Reading an antibody interface with Pcc1

The target is Pcc1 from a DPANN-group archaeon, annotated as a transcription factor; the sequence may be a single domain. The binding site comprises two helical stretches and a loop. The binder is an antibody Fv, with VH and VL each numbered sequentially.

Target: MKFRSKLSVYDDPATLHNVFSPEIEERARSQVSLKKAKGHVEFDIKADDAVAFRATVNSLMKLLLVFEKMKVLADGK

Starting design: VH: EVQLVESGGGLVQPGGSLRLSCAASGFTISKYSMSWVRQAPGKGLEWVANISGSSGNTYYLDSLKGRFTISRDNAKNSLYLQMNSLRAEDTAVYYCARTHRLFSDDGAPWGQGTLVTVSS VL: DIQMTQSPSSLSASVGDRVTITCRASQGIYIHLAWYQQKPGKAPKLLLYAIENLQSGVPSRFSGSGSGTDFTLTISSLQPEDFATYYCQQHRTSTRTFGQGTKVEIK

In silico complex, binder last:
């Protein structure tokens, strides 16, 4: 059972791309790629099974939460 | 079970050469970024070199460029560090590691290390 | 290269103490900060990644915080197995610089 999903994040696309693009690399059971678009960044997630898909989505969401917190702290200084 | 086993350390004279090997098992080395990290006796960790998984691009600590070469042999599932023009300050335990990246759902394992001693 | 400076270089603490270790980067590293734990005679292991995220199997007494250039590792209640050396690492650049380490010793 293979999985694919696309997540669009409507935030500072230049910064999001800068933060995440150096970390993108093909994995044994999953892949994340990203594309900068006008006004947003798209994360394209592929996985070979449900365990790898869940792990990759969870990892991405944890990173996005830290990114959001980082922006809030910077803005509220 | 994922394992990384370094070998090839030993005593070598200044100006000499040594090739370190790291045998990987439990995963396909060509699909991951791999690093060498060293630790001089009683000192901290120092990143030495990285080879990217799919691209095969290599990166080095600036002070080691031209002397050290990271490479891999996908058929043998092994990582190498060729060390030339060795100096006393290169004395360290050298670790082979699967490089940590933000999307590290498979973990970031390290080998046990191999000691290189550069001495007259 | 981005320099990583840890403070303190060493500390003595008792079981149950709250321990705080700081790490400062010479320039902004976004979320590309990891923490490693190393026990004597062993290879380092990844403890935290992306500032605050615990690696699988790491106890919840470990936490991370910070932004920009200033980052903190906290152990809320020190346990006997936590006596080790801790390293921060940036991977914003390809050179992946470590801090010099903080040794946590039994008081």
């Amino acid at each position: 059972m293979k999985f694919r999903s696309k997540l669009s994040v409507y935030d500072d696309p230049a910064t999001l791309h800068n933060v995440f693009s150096p970390e993108i690399e093909e994995r044994a059971r999953s892949q994340v790629s990203l594309k900068k678009a006008k006004g947003h960044v798209e994360f394209d997630i592929k996985a070979d099974d449900a365990v790898a898909f869940r792990a990759t989505v969870n990892s991405l969401m944890k990173l996005l939460l830290v990114f959001e917190k980082m922006k809030v702290l910077a803005d509220g200084k | 079970e994922v394992q990384l086993v370094e070998s090839g350390g030993g005593l070598v004279q200044p100006g000499g050469s040594l090739r370190l090997s790291c045998a990987a098992s439990g995963f396909t080395i060509s699909k991951y970024s791999m690093s060498w990290v060293r630790q001089a006796p009683g000192k901290g960790l120092e990143w030495v070199a990285n080879i990217s998984g799919s691209s095969g691009n290599t990166y080095y600590l600036d002070s080691l460029k031209g002397r050290f070469t990271i490479s891999r042999d996908n058929a043998k599932n092994s990582l190498y560090l060729q060390m030339n023009s060795l100096r006393a300050e290169d004395t360290a335990v050298y670790y082979c590691a699967r490089t940590h990246r933000l999307f590290s759902d498979d973990g970031a394992p390290w080998g046990q290390g191999t000691l290189v001693t550069v001495s007259s | 290269d981005i320099q990583m400076t840890q403070s303190p270089s060493s500390l003595s603490a008792s079981v149950g103490d709250r321990v705080t270790i700081t790490c400062r980067a010479s320039q902004g590293i976004y979320i590309h900060l990891a923490w490693y734990q190393q026990k004597p005679g062993k290879a380092p292991k990844l403890l935290l990644y992306a500032i605050e995220n615990l690696q699988s199997g790491v106890p919840s007494r470990f936490s991370g915080s910070g932004s920009g250039t200033d980052f903190t590792l906290t152990i809320s209640s020190l346990q006997p197995e936590d006596f080790a050396t801790y390293y921060c690492q940036q991977h914003r650049t390809s050179t992946r610089t470590f801090g010099q380490g903080t040794k946590v010793e039994i008081k």

Residues marked VH or VL belong to the binder, and all others to the target. Every structure and outcome here is computed, and none is measured. The starting design is the first lead.

Step 1. In CDR-H3, VH Leu102 packs against Glu23 and Leu63, and its backbone hydrogen-bonds to Glu23. What does VH Leu102Tyr do? Prediction: it ranks worse. Tyrosine keeps the packing but loses the hydrogen bond, while VH Arg101 loses its bond to the Pro22 backbone and its salt bridge with Glu25. The larger ring probably displaces the CDR.

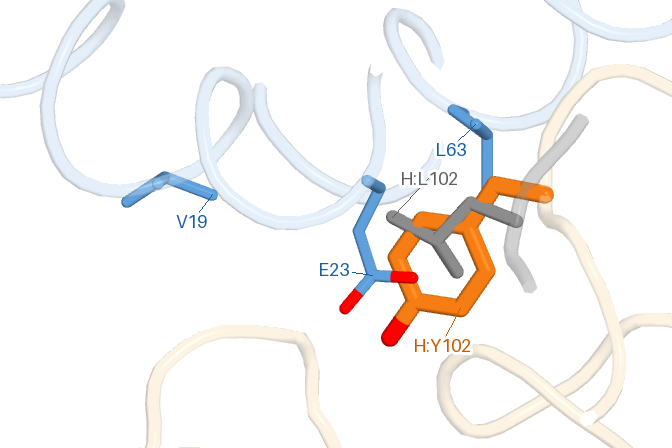
VH Leu102Tyr beside Val19, Glu23 and Leu63, with the old side chain gray, the new one orange and target residues blue. Each close-up shows one of several predicted models, with close polar atoms joined by dashes; only those that persist from model to model count as bonds in the text.

Step 2. In CDR-L1, VL His32 touches Val19 and hydrogen-bonds to its backbone. How does VL His32Lys compare? Prediction: a gain, making this the current lead. Lysine keeps both contacts and adds packing and a salt bridge with Glu23, which its length and positive charge likely allow. VL Ile31 also trades Val19 for Phe20 and Phe67.

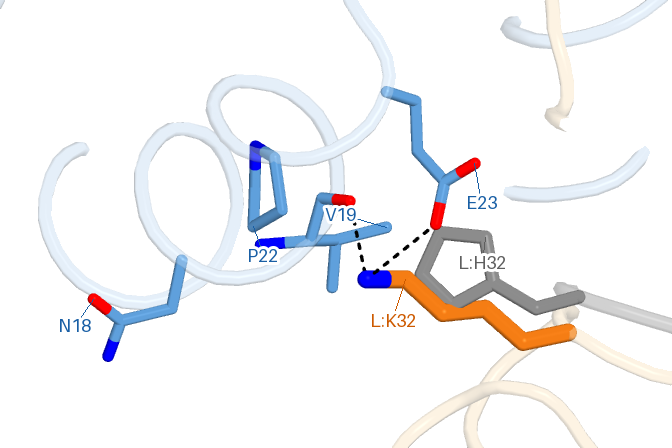
VL His32Lys with Asn18, Val19, Pro22 and Glu23.

Step 3. VL Ile31 rests on Phe20, Val66, Phe67 and Met70. What follows from VL Ile31Gly? Prediction: a large loss, with no reliable binding arrangement. Glycine presumably leaves this hydrophobic patch uncovered and makes the loop more flexible.

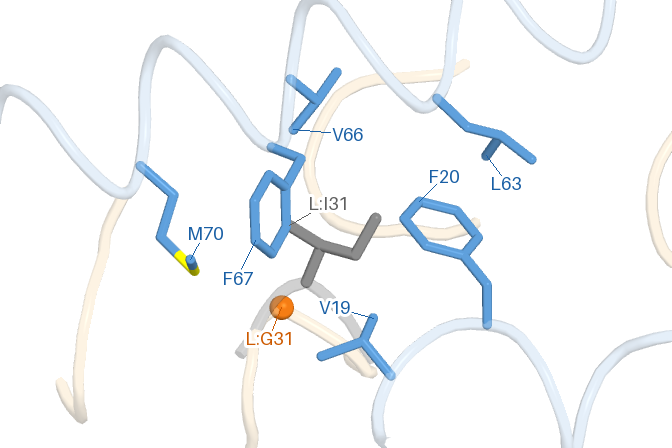
VL Ile31Gly, overlaid on the earlier pose, near Phe20, Val66, Phe67 and Met70.

Step 4. VH Ser33 and VH Thr99 only graze Glu25, while VL Lys32 bonds to Val19 and Glu23. How does VH Ser33Asp + VH Thr99Asn + VL Lys32Leu fare? Prediction: far worse, with no dependable placement. Leucine cannot make lysine's polar bonds, and aspartate may repel Glu25, but the mutations cannot be judged separately.

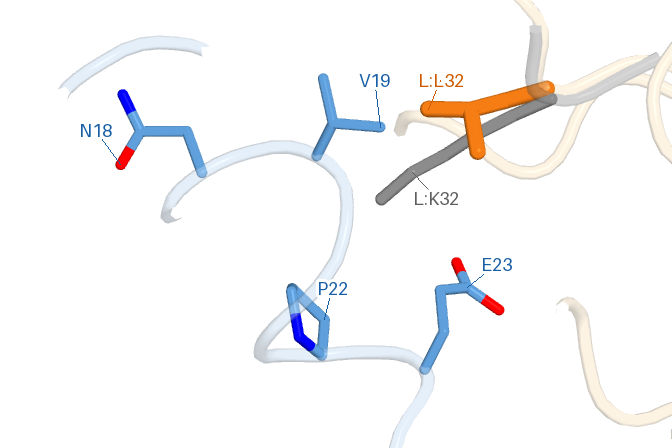
VL Lys32Leu, overlaid on the earlier pose, near Val19 and Glu23.

Step 5. With VH Ser33 at the edge of Glu25 and VL Ile31 on the hydrophobic patch, what does VH Ser33Met + VL Ile31Lys do? Prediction: the effect is strongly negative, and the complex becomes uncertain. A charge among nonpolar residues is a plausible cause, though methionine's bulk may contribute.

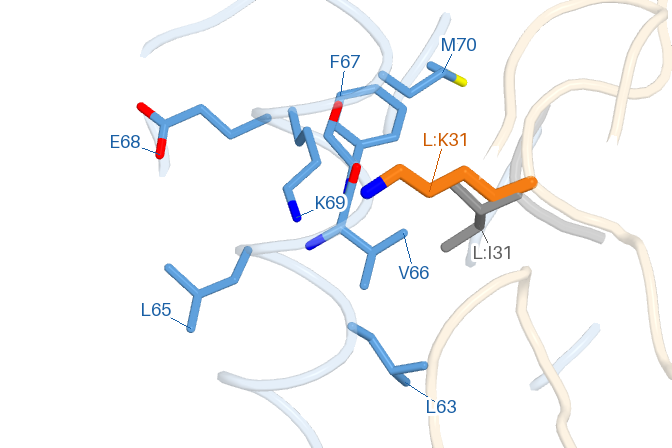
VL Ile31Lys, overlaid on the earlier pose, near Leu63, Val66, Phe67 and Met70.

Step 6. VL Lys32 links the Val19 backbone and the Glu23 carboxylate. What about VL Lys32Phe alone? Prediction: it is expected to hurt badly, leaving no trustworthy pose. Both histidine and lysine can donate a hydrogen bond here, so phenylalanine's inability to do so is the likely problem.

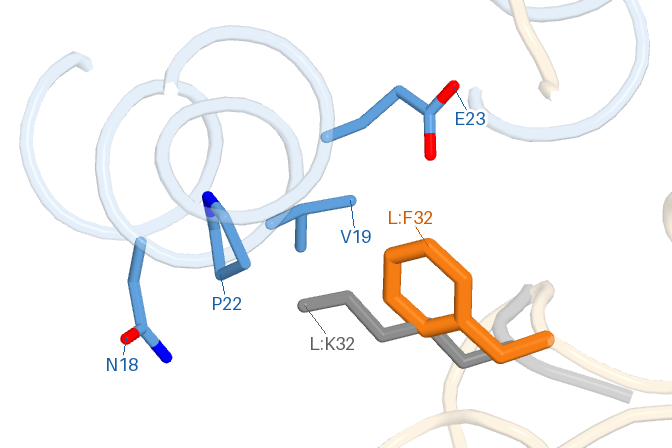
VL Lys32Phe with Asn18, Val19, Pro22 and Glu23.

Step 7. In CDR-H1, VH Lys31 forms a salt bridge with Glu26; in CDR-L2, VL Asn53 brushes Lys62, Leu63 and Val66. What comes of VH Lys31His + VL Asn53Leu? Prediction: the pair ranks better and becomes the current lead. Histidine still touches Glu26 without the salt bridge, and leucine packs against Lys62 and Val66. That nonpolar contact may drive the gain, but neither mutation is made alone.

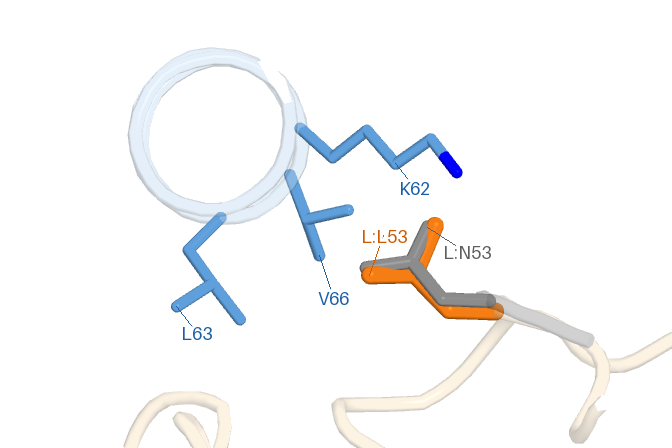
VL Asn53Leu with Lys62, Leu63 and Val66.

Step 8. VL Leu53 now lies against Lys62 and Val66. Does VL Leu53Ile matter? Prediction: essentially no change, so leucine stays. Isoleucine touches the same residues, suggesting that either branching pattern fits.

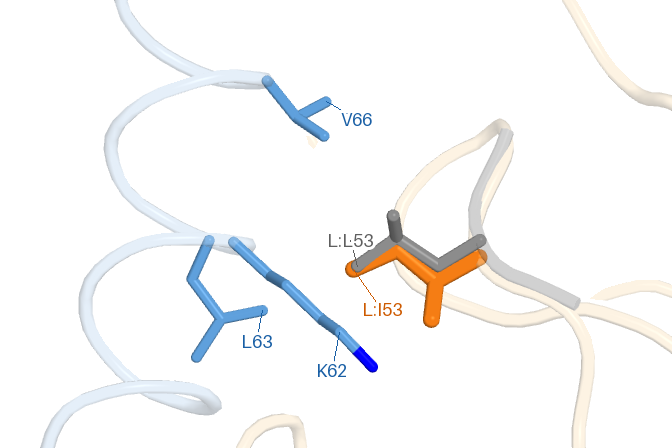
VL Leu53Ile with Lys62, Leu63 and Val66.

Step 9. VH Ser33 skims Glu25, VL Lys32 holds Val19 and Glu23, and VL Leu53 covers Lys62 and Val66. How does VH Ser33His + VL Lys32Val + VL Leu53Tyr rank? Prediction: far worse, without a credible docking position. Losing the lysine's bonds could suffice, as step 6 suggests, so little is learned about the two new rings.

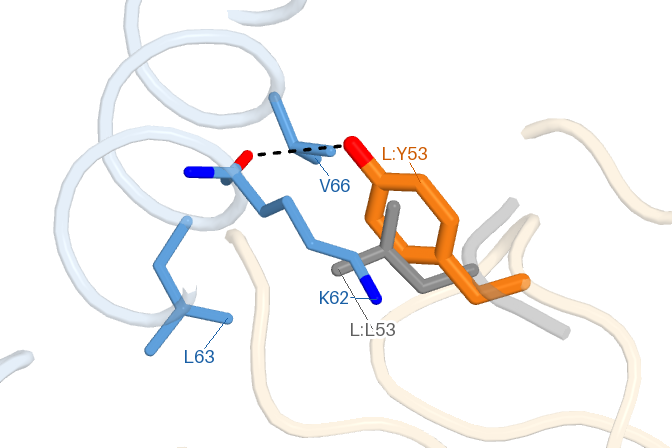
VL Leu53Tyr with Lys62, Leu63 and Val66.

Step 10. VL Leu53 still contacts Lys62 and Val66. What is the effect of VL Leu53Thr? Prediction: a large loss. Threonine hardly reaches either residue, the binder shifts, and VH Arg101 leaves Pro22, Glu23 and Glu25 for Glu26. A shorter, more polar side chain probably packs poorly, although earlier leads tolerate asparagine, so the size of the loss is not fully explained.

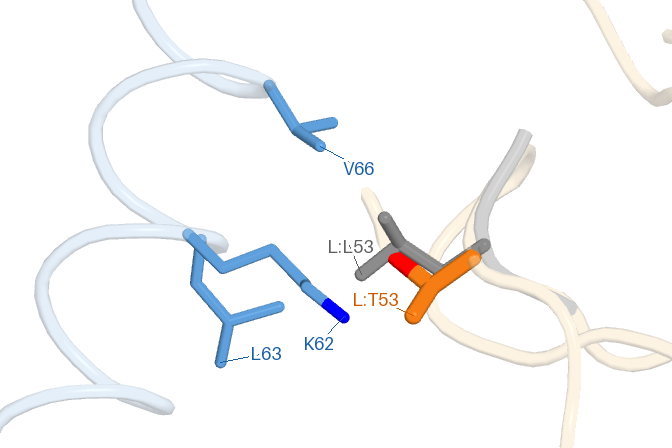
VL Leu53Thr with Lys62, Leu63 and Val66.

Step 11. VH Tyr32 and VH Ser104 scarcely contact Glu25. VH Phe103 packs against Phe20, Glu23, Ile24, Leu60 and Leu63, with a backbone hydrogen bond to Arg27. What does VH Tyr32Lys + VH Phe103Leu + VH Ser104Asn do? Prediction: the effect is positive, and all three enter the current lead. VH Leu103 packs against Ile24, Ser59 and Leu63, keeps the Arg27 bond and adds a backbone-to-backbone bond with Glu23. The other two remain peripheral. VH Arg98 gains a salt bridge with Glu25, while VH Asp105 trades its Arg27 salt bridge for packing there and a bond to the Ala28 backbone. CDR-H3 may sit better against the target loop, but no single mutation can be credited.

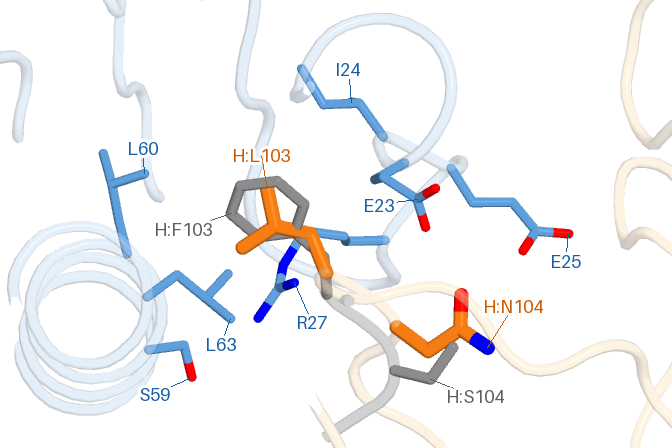
VH Phe103Leu + VH Ser104Asn with Glu23, Ile24, Glu25, Arg27, Ser59, Leu60 and Leu63.

Step 12. In this lead too, VL Leu53 meets Lys62 and Val66. How does VL Leu53Ile fare here? Prediction: about level, and the lead stands. Isoleucine also reaches Leu63, to no evident benefit.

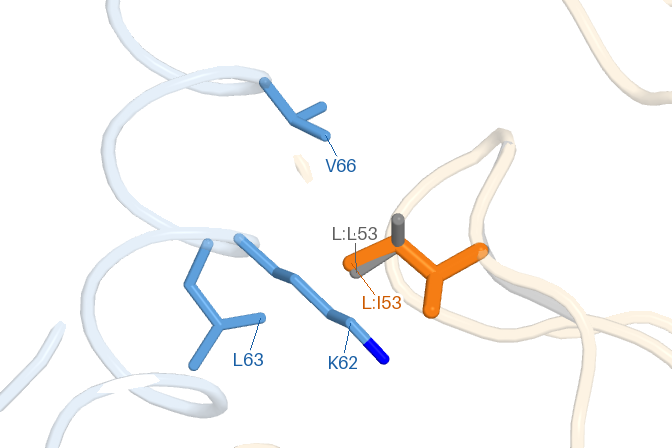
VL Leu53Ile with Lys62, Leu63 and Val66.

Step 13. VH Ser33 now hydrogen-bonds to Glu25 through its backbone. What happens with VH Ser33Gly? Prediction: no appreciable difference, and serine is retained. Glycine makes the same bond, so the hydroxyl appears dispensable.

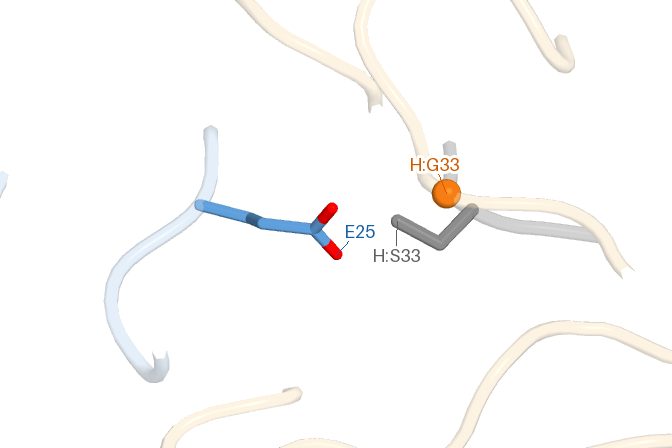
VH Ser33Gly beside Glu25.

Step 14. VL Ile31 touches Phe20, Leu63, Val66, Phe67 and Met70. How does VL Ile31Leu compare? Prediction: it ranks about the same and is not carried forward. Leucine loses Phe20 and Met70 but holds the rest, apparently covering enough of the patch.

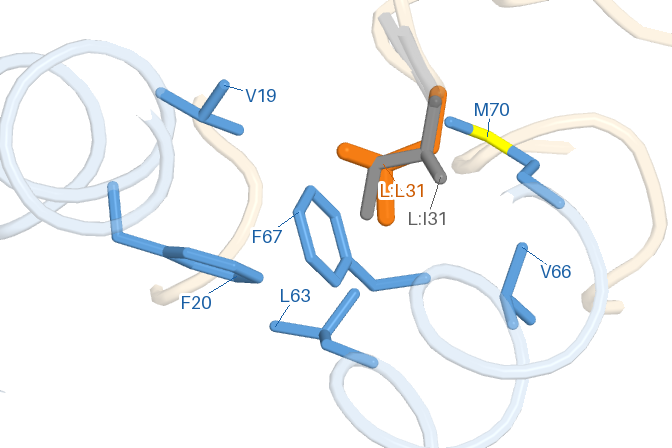
VL Ile31Leu with Phe20, Leu63, Val66, Phe67 and Met70.

Step 15. The framework residue VL Tyr49 leans on Leu63. What does VL Tyr49Pro do? Prediction: it is expected to hurt. Proline makes no steady target contact. Despite some new CDR-H3 contacts, the bonds from VH Arg98 to Glu25, VH Arg101 to Pro22 and VH Asp105 to Ala28 disappear. The tyrosine may help support that neighboring CDR.

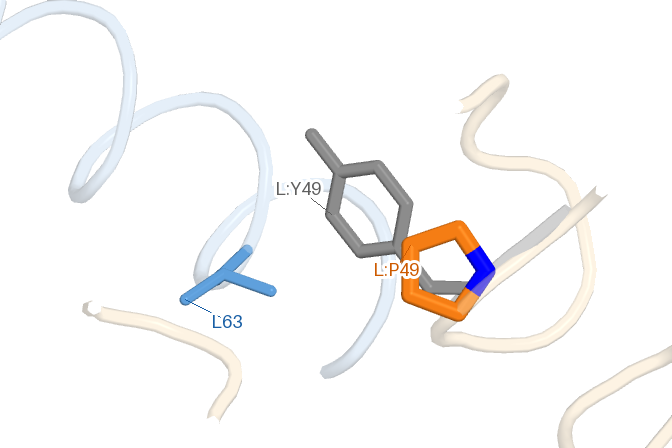
VL Tyr49Pro beside Leu63.

Step 16. VH Leu102 and VH Leu103 both touch Leu63 and bond to Glu23 through their backbones, while VH Asp105 contacts Arg27 and Ala28. What follows from VH Leu102Lys + VH Leu103Phe + VH Asp105Gln? Prediction: a large loss. Lysine lies against Phe20 and Leu63, phenylalanine against Pro22, Leu60 and Leu63, and glutamine barely reaches the target. Their bonds to the target loop vanish, as do those of VH Ser33 and VH Arg98 to Glu25. Earlier leads carry phenylalanine, so a charge on nonpolar surface or the missing aspartate is more suspect, though neither is isolated.

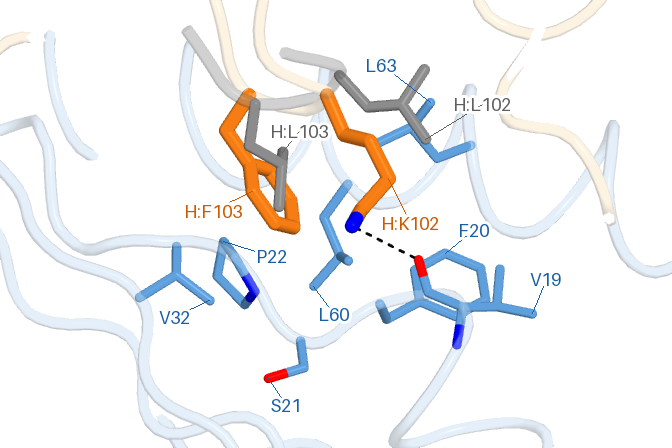
VH Leu102Lys + VH Leu103Phe with Phe20, Pro22, Leu60 and Leu63.

The best design is the lead from step 11, which ranks far better than the start and has a confidently predicted interface. It carries VH Lys31His + VH Tyr32Lys + VH Phe103Leu + VH Ser104Asn + VL His32Lys + VL Asn53Leu.

Final design: VH: EVQLVESGGGLVQPGGSLRLSCAASGFTISHKSMSWVRQAPGKGLEWVANISGSSGNTYYLDSLKGRFTISRDNAKNSLYLQMNSLRAEDTAVYYCARTHRLLNDDGAPWGQGTLVTVSS VL: DIQMTQSPSSLSASVGDRVTITCRASQGIYIKLAWYQQKPGKAPKLLLYAIELLQSGVPSRFSGSGSGTDFTLTISSLQPEDFATYYCQQHRTSTRTFGQGTKVEIK

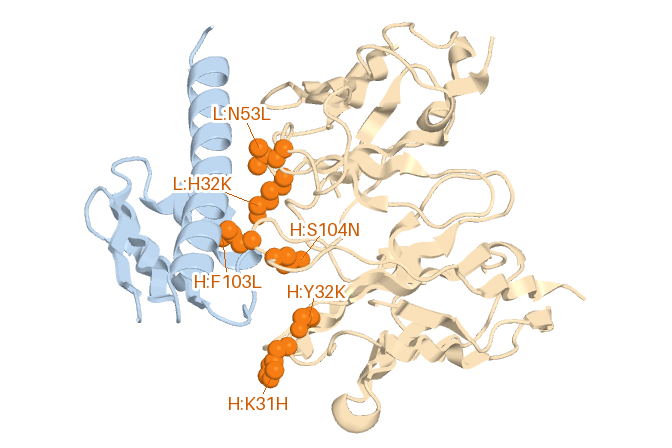
The final complex, with the target pale blue, the binder pale orange and side chains that differ from the start as orange spheres.

The predictions favor a binder that covers the helices with aliphatic side chains and meets Glu23 and Glu25 with positive charge. That means isoleucine or leucine at VL 31 for the patch around Val66 and Phe67, and at VL 53 beside Lys62 and Val66. Lysine at VL 32 serves both the Val19 backbone and Glu23, and VL Tyr49 rests on Leu63. In CDR-H3, the favored arrangement has leucines at VH 102 and 103 against Leu63 with their backbones bonded to Glu23, VH Arg98 and VH Arg101 at Glu25, and VH Asp105 at Arg27 and Ala28. Serine or glycine suffices at VH 33.

The predictions disfavor glycine at VL 31, phenylalanine at VL 32, proline at VL 49, threonine at VL 53 and tyrosine at VH 102. On the weaker evidence of combined mutations, they also argue against lysine at VL 31 or VH 102, aliphatic residues at VL 32, and larger or acidic residues at VH 33.